The target was a toxin from Sphingomonas, of which the sequence shown may be one domain. The binder was a 64-residue minibinder, numbered separately from the target.

Target: MRQLTILPDARDDLRAIEHYSIQEFGVAVADEYMNRIERALDRLLDYPESGPLYPGIRPPVRYLSVGSHHLFYDFDGQRITVARILHQATVPDDWL
Starting design: MTEEEKEKIREVAKEILKKVKSPEEVDIVIDFLVILLMIEMGFDESKEDEVEEEIKKGYKEYLN

The two are predicted to dock like this:
Amino acid sequence: MRQLTILPDARDDLRAIEHYSIQEFGVAVADEYMNRIERALDRLLDYPESGPLYPGIRPPVRYLSVGSHHLFYDFDGQRITVARILHQATVPDDWL
Amino acid sequence: MTEEEKEKIREVAKEILKKVKSPEEVDIVIDFLVILLMIEMGFDESKEDEVEEEIKKGYKEYLN
Repeated sequence: MRQLTILPDARDDLRAIEHYSIQEFGVAVADEYMNRIERALDRLLDYPESGPLYPGIRPPVRYLSVGSHHLFYDFDGQRITVARILHQATVPDDWL
Repeated sequence: MTEEEKEKIREVAKEILKKVKSPEEVDIVIDFLVILLMIEMGFDESKEDEVEEEIKKGYKEYLN
């Protein structure tokens, strides 16, 4: 069975998204947005290679879009590793 | 969606989006605003694209 790991930086990204949405829009809105991210992660477990490669990044990394965020991940055949969850206008670099 | 509902969405969008100081944050705020308005107005998921469209129209009206 495939496994999913969310690295510490991506966990921090999720908490920042949740905190911002609770503060600005309230718990109900935040819960729904976080549910959308969770559903995308569930879909990724079924289709781990569905995310396209992000252009111009080395080493190559895949991403999935949820709302205005890109969920950056890698898949090694058994484990999906989510490295970052960044706003779509953020240009990832070597720090991924 | 009724014209009254569309006008309400556009007015809420103007009020909230006029406070956004960074253009980079506009799309994130629109994402959350879509969810907020769906919840508050009791719309099901079939109306989400229409809500987002009206939010964007309200924002364009503010910019003009």

Every structure here, and every verdict on binding, came out of a computer; nothing was measured at the bench. The target site combined a helical face (I17, Y20, S21, F25, A28, V29, E32, Y33 and R36) with a more polar rim (G67, S68, H69, H87 and Q88). The starting binder covered it mostly with its second helix. Binder I28, F32, I35, L36 and I39 supplied the greasy contacts, binder D27 and D31 hydrogen-bonded around target S68, H87 and Q88, and binder E48 on the third helix paired with target R36. Each trial below was judged against the incumbent, the best design up to that point.

Trial 1 made the mutations F32L+L36M on the binder's second helix. F32 had lain against target Y20, S21, F25, V29 and Y33; L36 had touched only target V29. If I had to sum up F32L+L36M in a word, it'd be better, as a prediction. L32 kept all five of its predecessor's contacts with a smaller side chain, and M36 reached target F25 as well as V29. The likely reason is a neater greasy fit, though the two mutations were not separated. Both were carried forward.

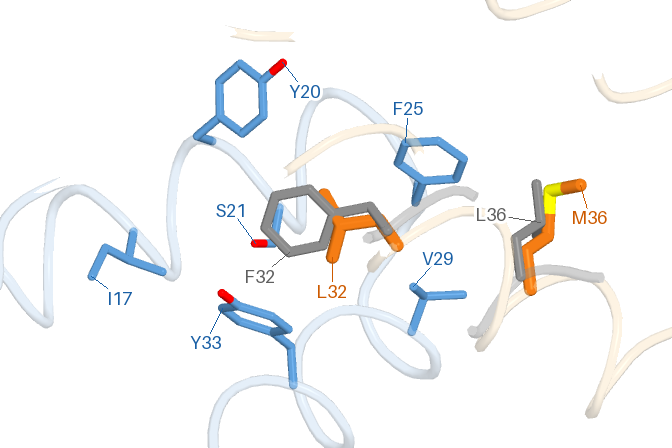
F32L and L36M beside target I17, Y20, S21, F25, V29 and Y33, with the old side chains in gray, the new ones in orange and the target in blue. These views use one predicted model apiece and draw its polar contacts as dashes; the text goes by what most predictions agree on, which may be fewer bonds.

Trial 2 made I28F+I39K+Y62L. Binder I28 had touched target Y20, Y33, H69 and H87, binder I39 had rested on target V29, and Y62, on the third helix, had no steady contact. Following I28F+I39K+Y62L, the binder was predicted to bind the target more strongly. F28 gave up H87 but picked up target I17 while keeping Y20, Y33 and H69. K39 sat only loosely near target A28 and E32, and L62 still touched nothing. An aromatic ring among other rings probably helped, but the three mutations came as a set. All three joined the incumbent.

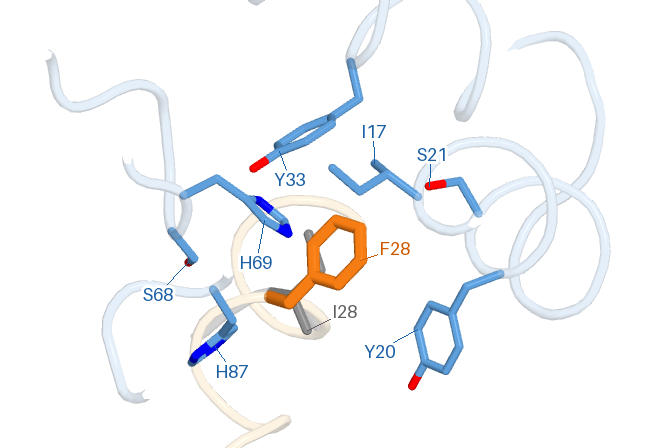
I28F beside target I17, Y20, S21, Y33, S68, H69 and H87.

Trial 3 made E25Q+F28L. Binder E25, near the start of the second helix, had touched target Y20; F28 had covered target I17, Y20, Y33 and H69. In the event of E25Q+F28L, affinity for the target would probably decrease, and by a lot. Q25 still met Y20, while L28 lost I17 and held the other three. The loss of the ring at 28 is a reasonable suspect, as is the loss of charge at 25. The incumbent stood.

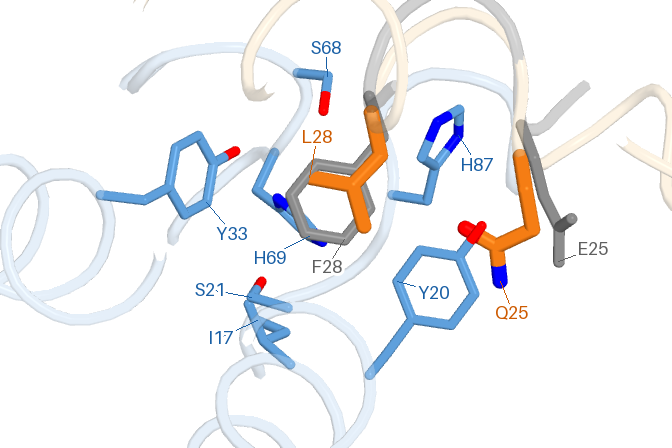
F28L and E25Q beside target I17, Y20, S21, Y33, S68, H69 and H87.

Trial 4 made I35A+M36K. Binder I35 had lain across target V29, E32, Y33 and R36, and M36 against target F25 and V29. The I35A+M36K variant showed much poorer predicted binding. The model could not place it reliably, so there were no new contacts to read. Alanine is much smaller than isoleucine, and lysine brings a charge to a greasy patch; either could have done the damage. Neither mutation was kept.

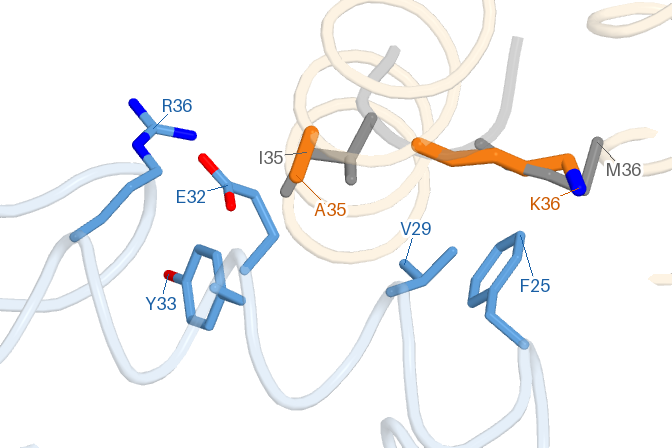
I35A and M36K beside target F25, V29, E32, Y33 and R36.

Trial 5 made E25A+I35A+G58A. Binder E25 had touched target Y20, I35 had its four contacts with target V29, E32, Y33 and R36, and G58, on the third helix, touched nothing steadily. Of the two, the incumbent and the E25A+I35A+G58A variant, the better predicted binder of the target was the incumbent, by a wide margin. Again no dependable pose emerged. The lost bulk at 35 probably contributed, but this trial could not isolate it.

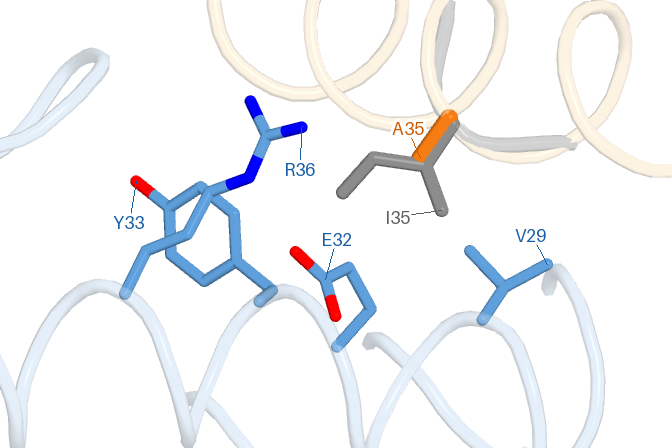
I35A laid onto the earlier design's pose, beside target V29, E32, Y33 and R36.

Trial 6 made D31N+L32F+K39Q. Binder D31 had hydrogen-bonded to target S68, side chain and backbone both, and lain against Y33 and G67. L32 had its five greasy contacts, and K39 sat loosely by target A28 and E32. If I had to sum up D31N+L32F+K39Q in a word, it'd be worse, and the predicted drop was large. No trustworthy pose came back. D31N removed a negative charge and L32F restored the bulkier ring of the starting design; the blame cannot be divided between them and K39Q.

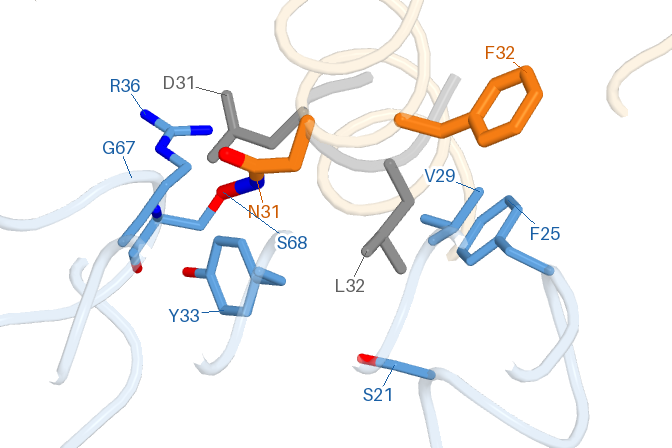
L32F and D31N beside target S21, F25, V29, Y33, R36, G67 and S68.

Trial 7 made S22N+K47E+I55V. None of these binder residues, one in a loop and two on the third helix, had a steady contact with the target. Following S22N+K47E+I55V, the binder was predicted to bind the target more strongly. The new residues touched nothing steadily either. The one gain listed was a hydrogen bond from binder E25 to target Y20, and the contacts alone don't explain how distant mutations produced it. All three were carried forward.

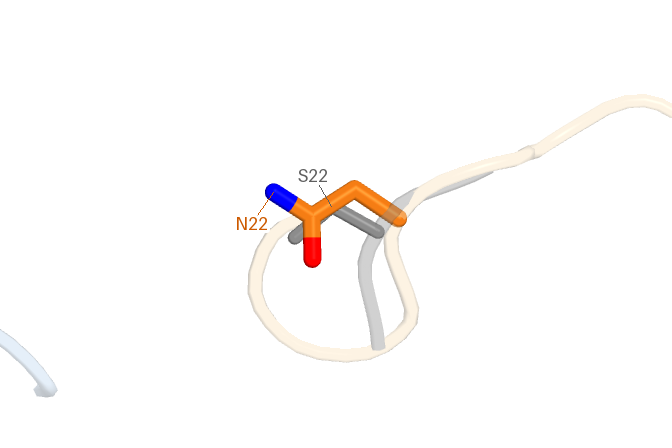
S22N, with no target residue close enough to be drawn.

Trial 8 made L32A+E48L. Binder L32 had touched target Y20, S21, F25, V29 and Y33, and E48 had formed a salt bridge with target R36. In the event of L32A+E48L, affinity for the target would probably decrease sharply. The pose was not reliable. One mutation cut greasy bulk and the other removed a charge partner, so both are plausible causes.

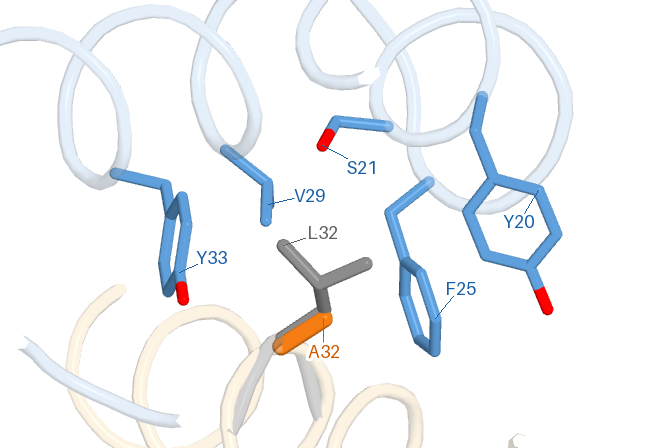
L32A laid onto the earlier design's pose, beside target Y20, S21, F25, V29 and Y33.

Trial 9 made D31E+K39R. Binder D31 had held target S68 by side chain and backbone and touched G67; K39 had rested on target A28 and V29. The D31E+K39R variant showed poorer predicted binding, though it was not a collapse. E31 gained a salt bridge with target R36 and contact with Y33, but lost the hydrogen bond to the S68 backbone, while R39 held A28 and V29 only loosely. The longer acid probably suited S68 less well, with K39R a possible accomplice.

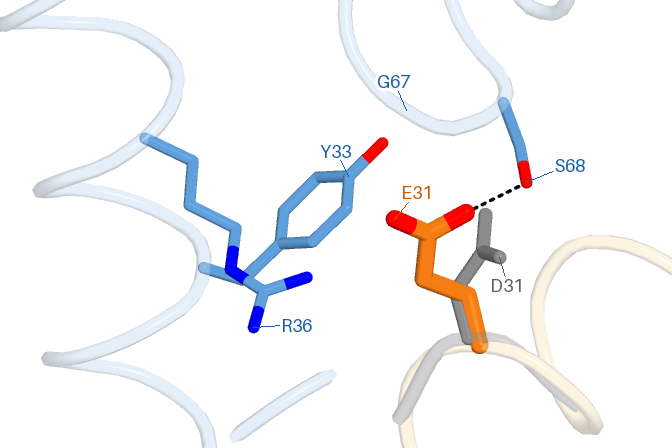
D31E beside target Y33, R36, G67 and S68.

Trial 10 made F28Y+L32F+I35Y. Binder F28 had covered target I17, Y20, Y33 and H69, and L32 and I35 had filled the neighboring greasy stretch from target Y20 to R36. Of the two, the incumbent and the F28Y+L32F+I35Y variant, the better predicted binder of the target was clearly the incumbent. No confident placement was found. Three side chains grew at once, two of them gaining a hydroxyl, and crowding is the likeliest reading.

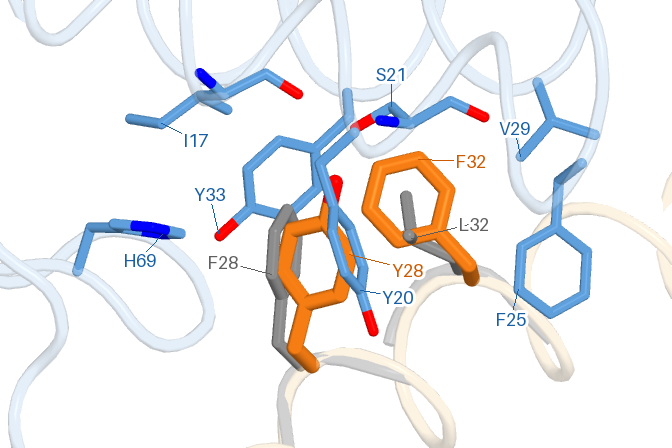
F28Y and L32F laid onto the earlier design's pose, beside target I17, Y20, S21, F25, V29, Y33 and H69.

Trial 11 made I16V+I35D+E48M. Binder I16, on the first helix, had touched target F25; I35 had lain on target V29, E32, Y33 and R36; E48 had paired with target R36. If I had to sum up I16V+I35D+E48M in a word, it'd be worse, with a large predicted loss. The pose could not be trusted. An acid at 35 would face target E32, of like charge, which probably hurt, but E48M also gave up a salt bridge.

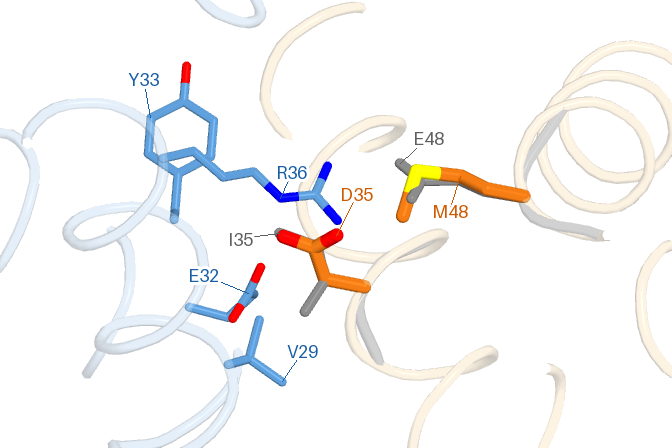
I35D and E48M laid onto the earlier design's pose, beside target V29, E32, Y33 and R36.

Trial 12 made F28I+L32F+I35A, changing the same three contact positions as trial 10. Following F28I+L32F+I35A, the binder was predicted to bind the target far more weakly, again without a dependable pose. I28 and F32 had both been present in the starting design, which makes the shrunken residue at 35 a natural suspect. The rest of the binder had changed since then, so this is only an inference.

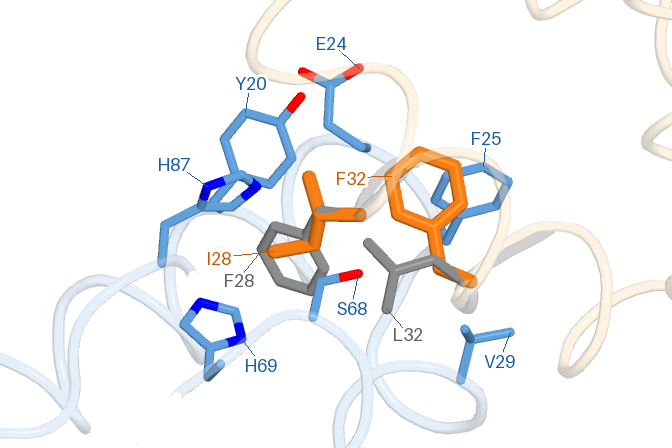
L32F and F28I laid onto the earlier design's pose, beside target Y20, E24, F25, V29, S68, H69 and H87.

Trial 13 made D31F+L32I+K39Y. Binder D31 had its hydrogen bonds to target S68, L32 its five greasy contacts, and K39 its hold on target A28 and V29. In the event of D31F+L32I+K39Y, affinity for the target would probably decrease heavily. No reliable pose was returned. Phenylalanine cannot replace the hydrogen bonds of an acid side chain, which probably mattered, though L32I and K39Y remain possible contributors.

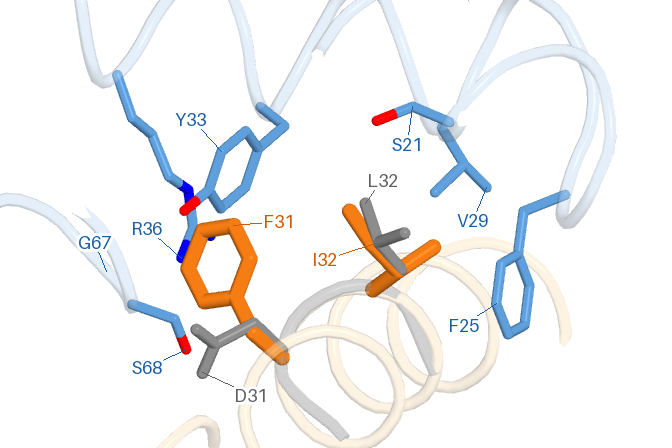
L32I and D31F laid onto the earlier design's pose, beside target S21, F25, V29, Y33, R36, G67 and S68.

Trial 14 made D31E+M36Y. Binder D31 had touched target G67 and hydrogen-bonded to S68; M36 had lain on target F25 and V29. The D31E+M36Y variant showed poorer predicted binding, a plain loss rather than a collapse. E31 kept both kinds of hydrogen bond to S68 and added a salt bridge with target R36, and Y36 kept F25 and V29. The hydrogen bond from binder E25 to target Y20 disappeared, which may be part of the cost; the local contacts don't explain the rest.

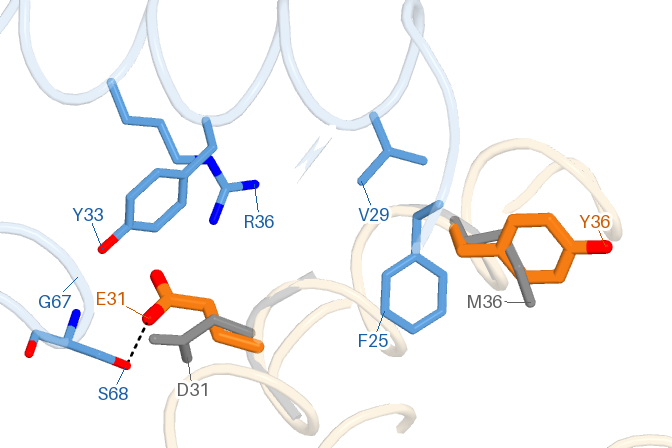
D31E and M36Y beside target F25, V29, Y33, R36, G67 and S68.

Trial 15 made I35A+M36K, the pair from trial 4, now on the newer incumbent. The old residues had the same contacts as before: target V29, E32, Y33 and R36 for I35, F25 and V29 for M36. Of the two, the incumbent and the I35A+M36K variant, the better predicted binder of the target was the incumbent, by far. The pose was unreliable once more. Lost bulk and a buried charge remain the likely reasons, and the changes of trial 7 did not rescue the pair.

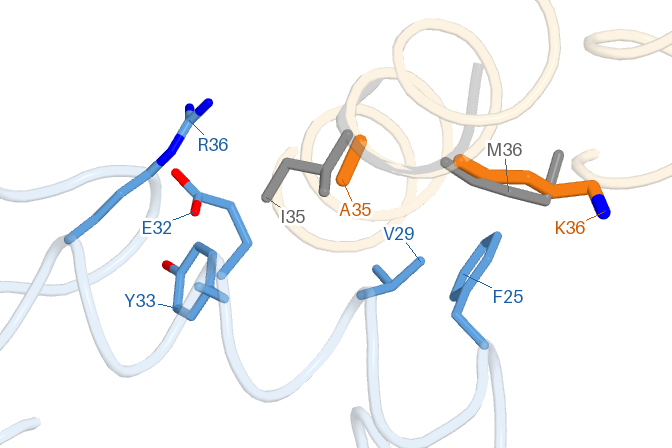
I35A and M36K laid onto the earlier design's pose, beside target F25, V29, E32, Y33 and R36.

Trial 16 made D31G+K39L+E48A. Binder D31 had hydrogen-bonded to target S68, K39 had rested on target A28 and V29, and E48 had paired with target R36. If I had to sum up D31G+K39L+E48A in a word, it'd be worse, and the predicted loss was large. G31 and A48 had no steady contact, L39 kept only V29, and binder D27 lost its hydrogen bond to target H87. Stripping two acids from the interface probably explains much of this.

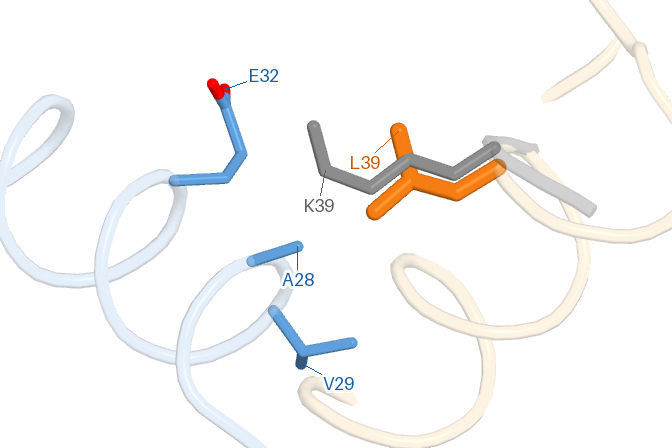
K39L beside target A28, V29 and E32.

Trial 17 made I16F+D27W. Binder I16 had touched target F25, and D27 had hydrogen-bonded to target H87 and Q88 by its side chain and to S68 by its backbone. Following I16F+D27W, the binder was predicted to bind the target more weakly, by a plain margin. F16 still met F25, but W27 only skimmed S68 and Q88. The lost hydrogen bonds are the likely reason.

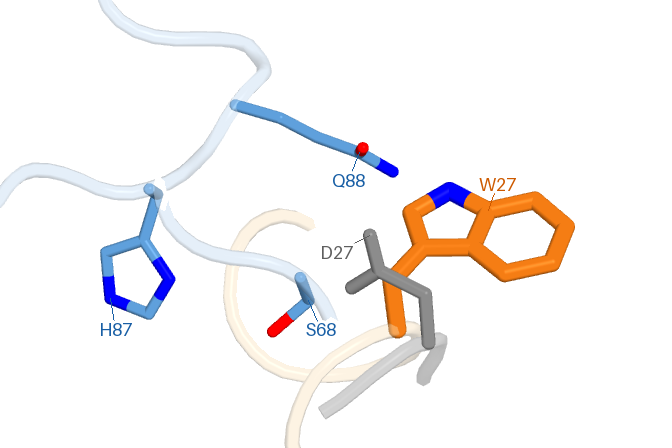
D27W beside target S68, H87 and Q88.

Trial 18 made L32F+K39I. Binder L32 had touched target Y20, S21, F25, V29 and Y33, and K39 had rested on A28 and V29. In the event of L32F+K39I, affinity for the target would probably decrease greatly. F32 met the same five residues, and I39 kept only V29. Hydrogen bonds elsewhere went missing: binder E24 and D27 to target H87, and E25 to target Y20. The larger ring may have disturbed the fit of the helix, but its own contacts don't show it.

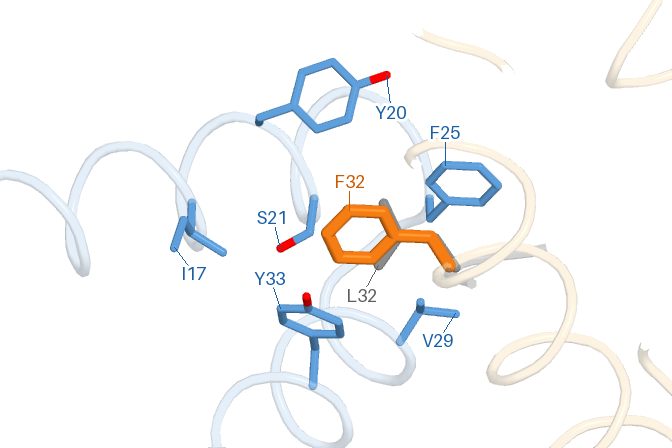
L32F beside target I17, Y20, S21, F25, V29 and Y33.

Trial 19 made D27S+F28I+D31F. Binder D27 and D31 had supplied hydrogen bonds around target S68, H87 and Q88, and F28 had covered target I17, Y20, Y33 and H69. The D27S+F28I+D31F variant showed far poorer predicted binding, with no pose worth reading. Two acids and a ring went at once; the lost charge and polarity probably hurt, but the shares can't be told apart.

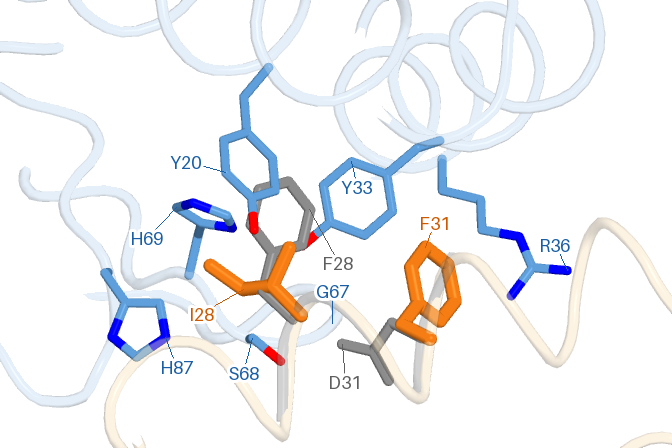
F28I and D31F laid onto the earlier design's pose, beside target Y20, Y33, R36, G67, S68, H69 and H87.

The incumbent at the close was therefore the design from trial 7, predicted to bind far more strongly than the starting design, with a confident computed pose.

Final design: MTEEEKEKIREVAKEILKKVKNPEEVDFVIDLLVIMLMKEMGFDESEEDEVEEEVKKGYKELLN

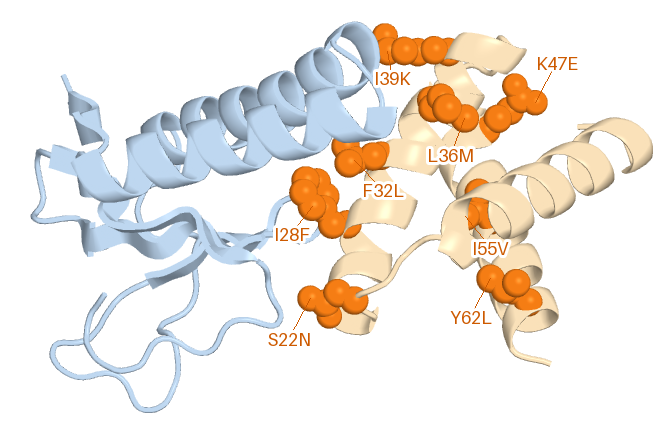
The whole final complex, target in pale blue and binder in pale orange, with the side chains that differ from the start as orange spheres.

What the predictions favor for this target is a binder helix that is greasy along one stretch and acidic beside it. Position 28 favors phenylalanine, against target I17, Y20, Y33 and H69; leucine, isoleucine and tyrosine all appeared in losing sets. Position 32 favors leucine: phenylalanine, alanine and isoleucine all fared far worse there, though always with other mutations. Position 35 favors isoleucine, and alanine, aspartate and tyrosine each went with a large loss. Position 36 favors methionine against target F25 and V29; lysine and tyrosine both came in losing pairs.

On the polar side, keep aspartate at 27 and 31 to hydrogen-bond around target S68, H87 and Q88. Glutamate at 31 was the mildest of the replacements tried, yet it still lost in both its trials. Keep glutamate at 48 for target R36, and at 25 near target Y20, though neither was tested alone. Lysine at 39 is the safest choice so far, on thin evidence. Avoid shrinking the greasy residues, putting charge among them, or trading the acids for neutral side chains. Residues away from the interface can matter too, as trial 7 suggested, for reasons the contacts don't reveal. Single mutations at 32, 35 and 31 would do the most to settle what these combined trials left open.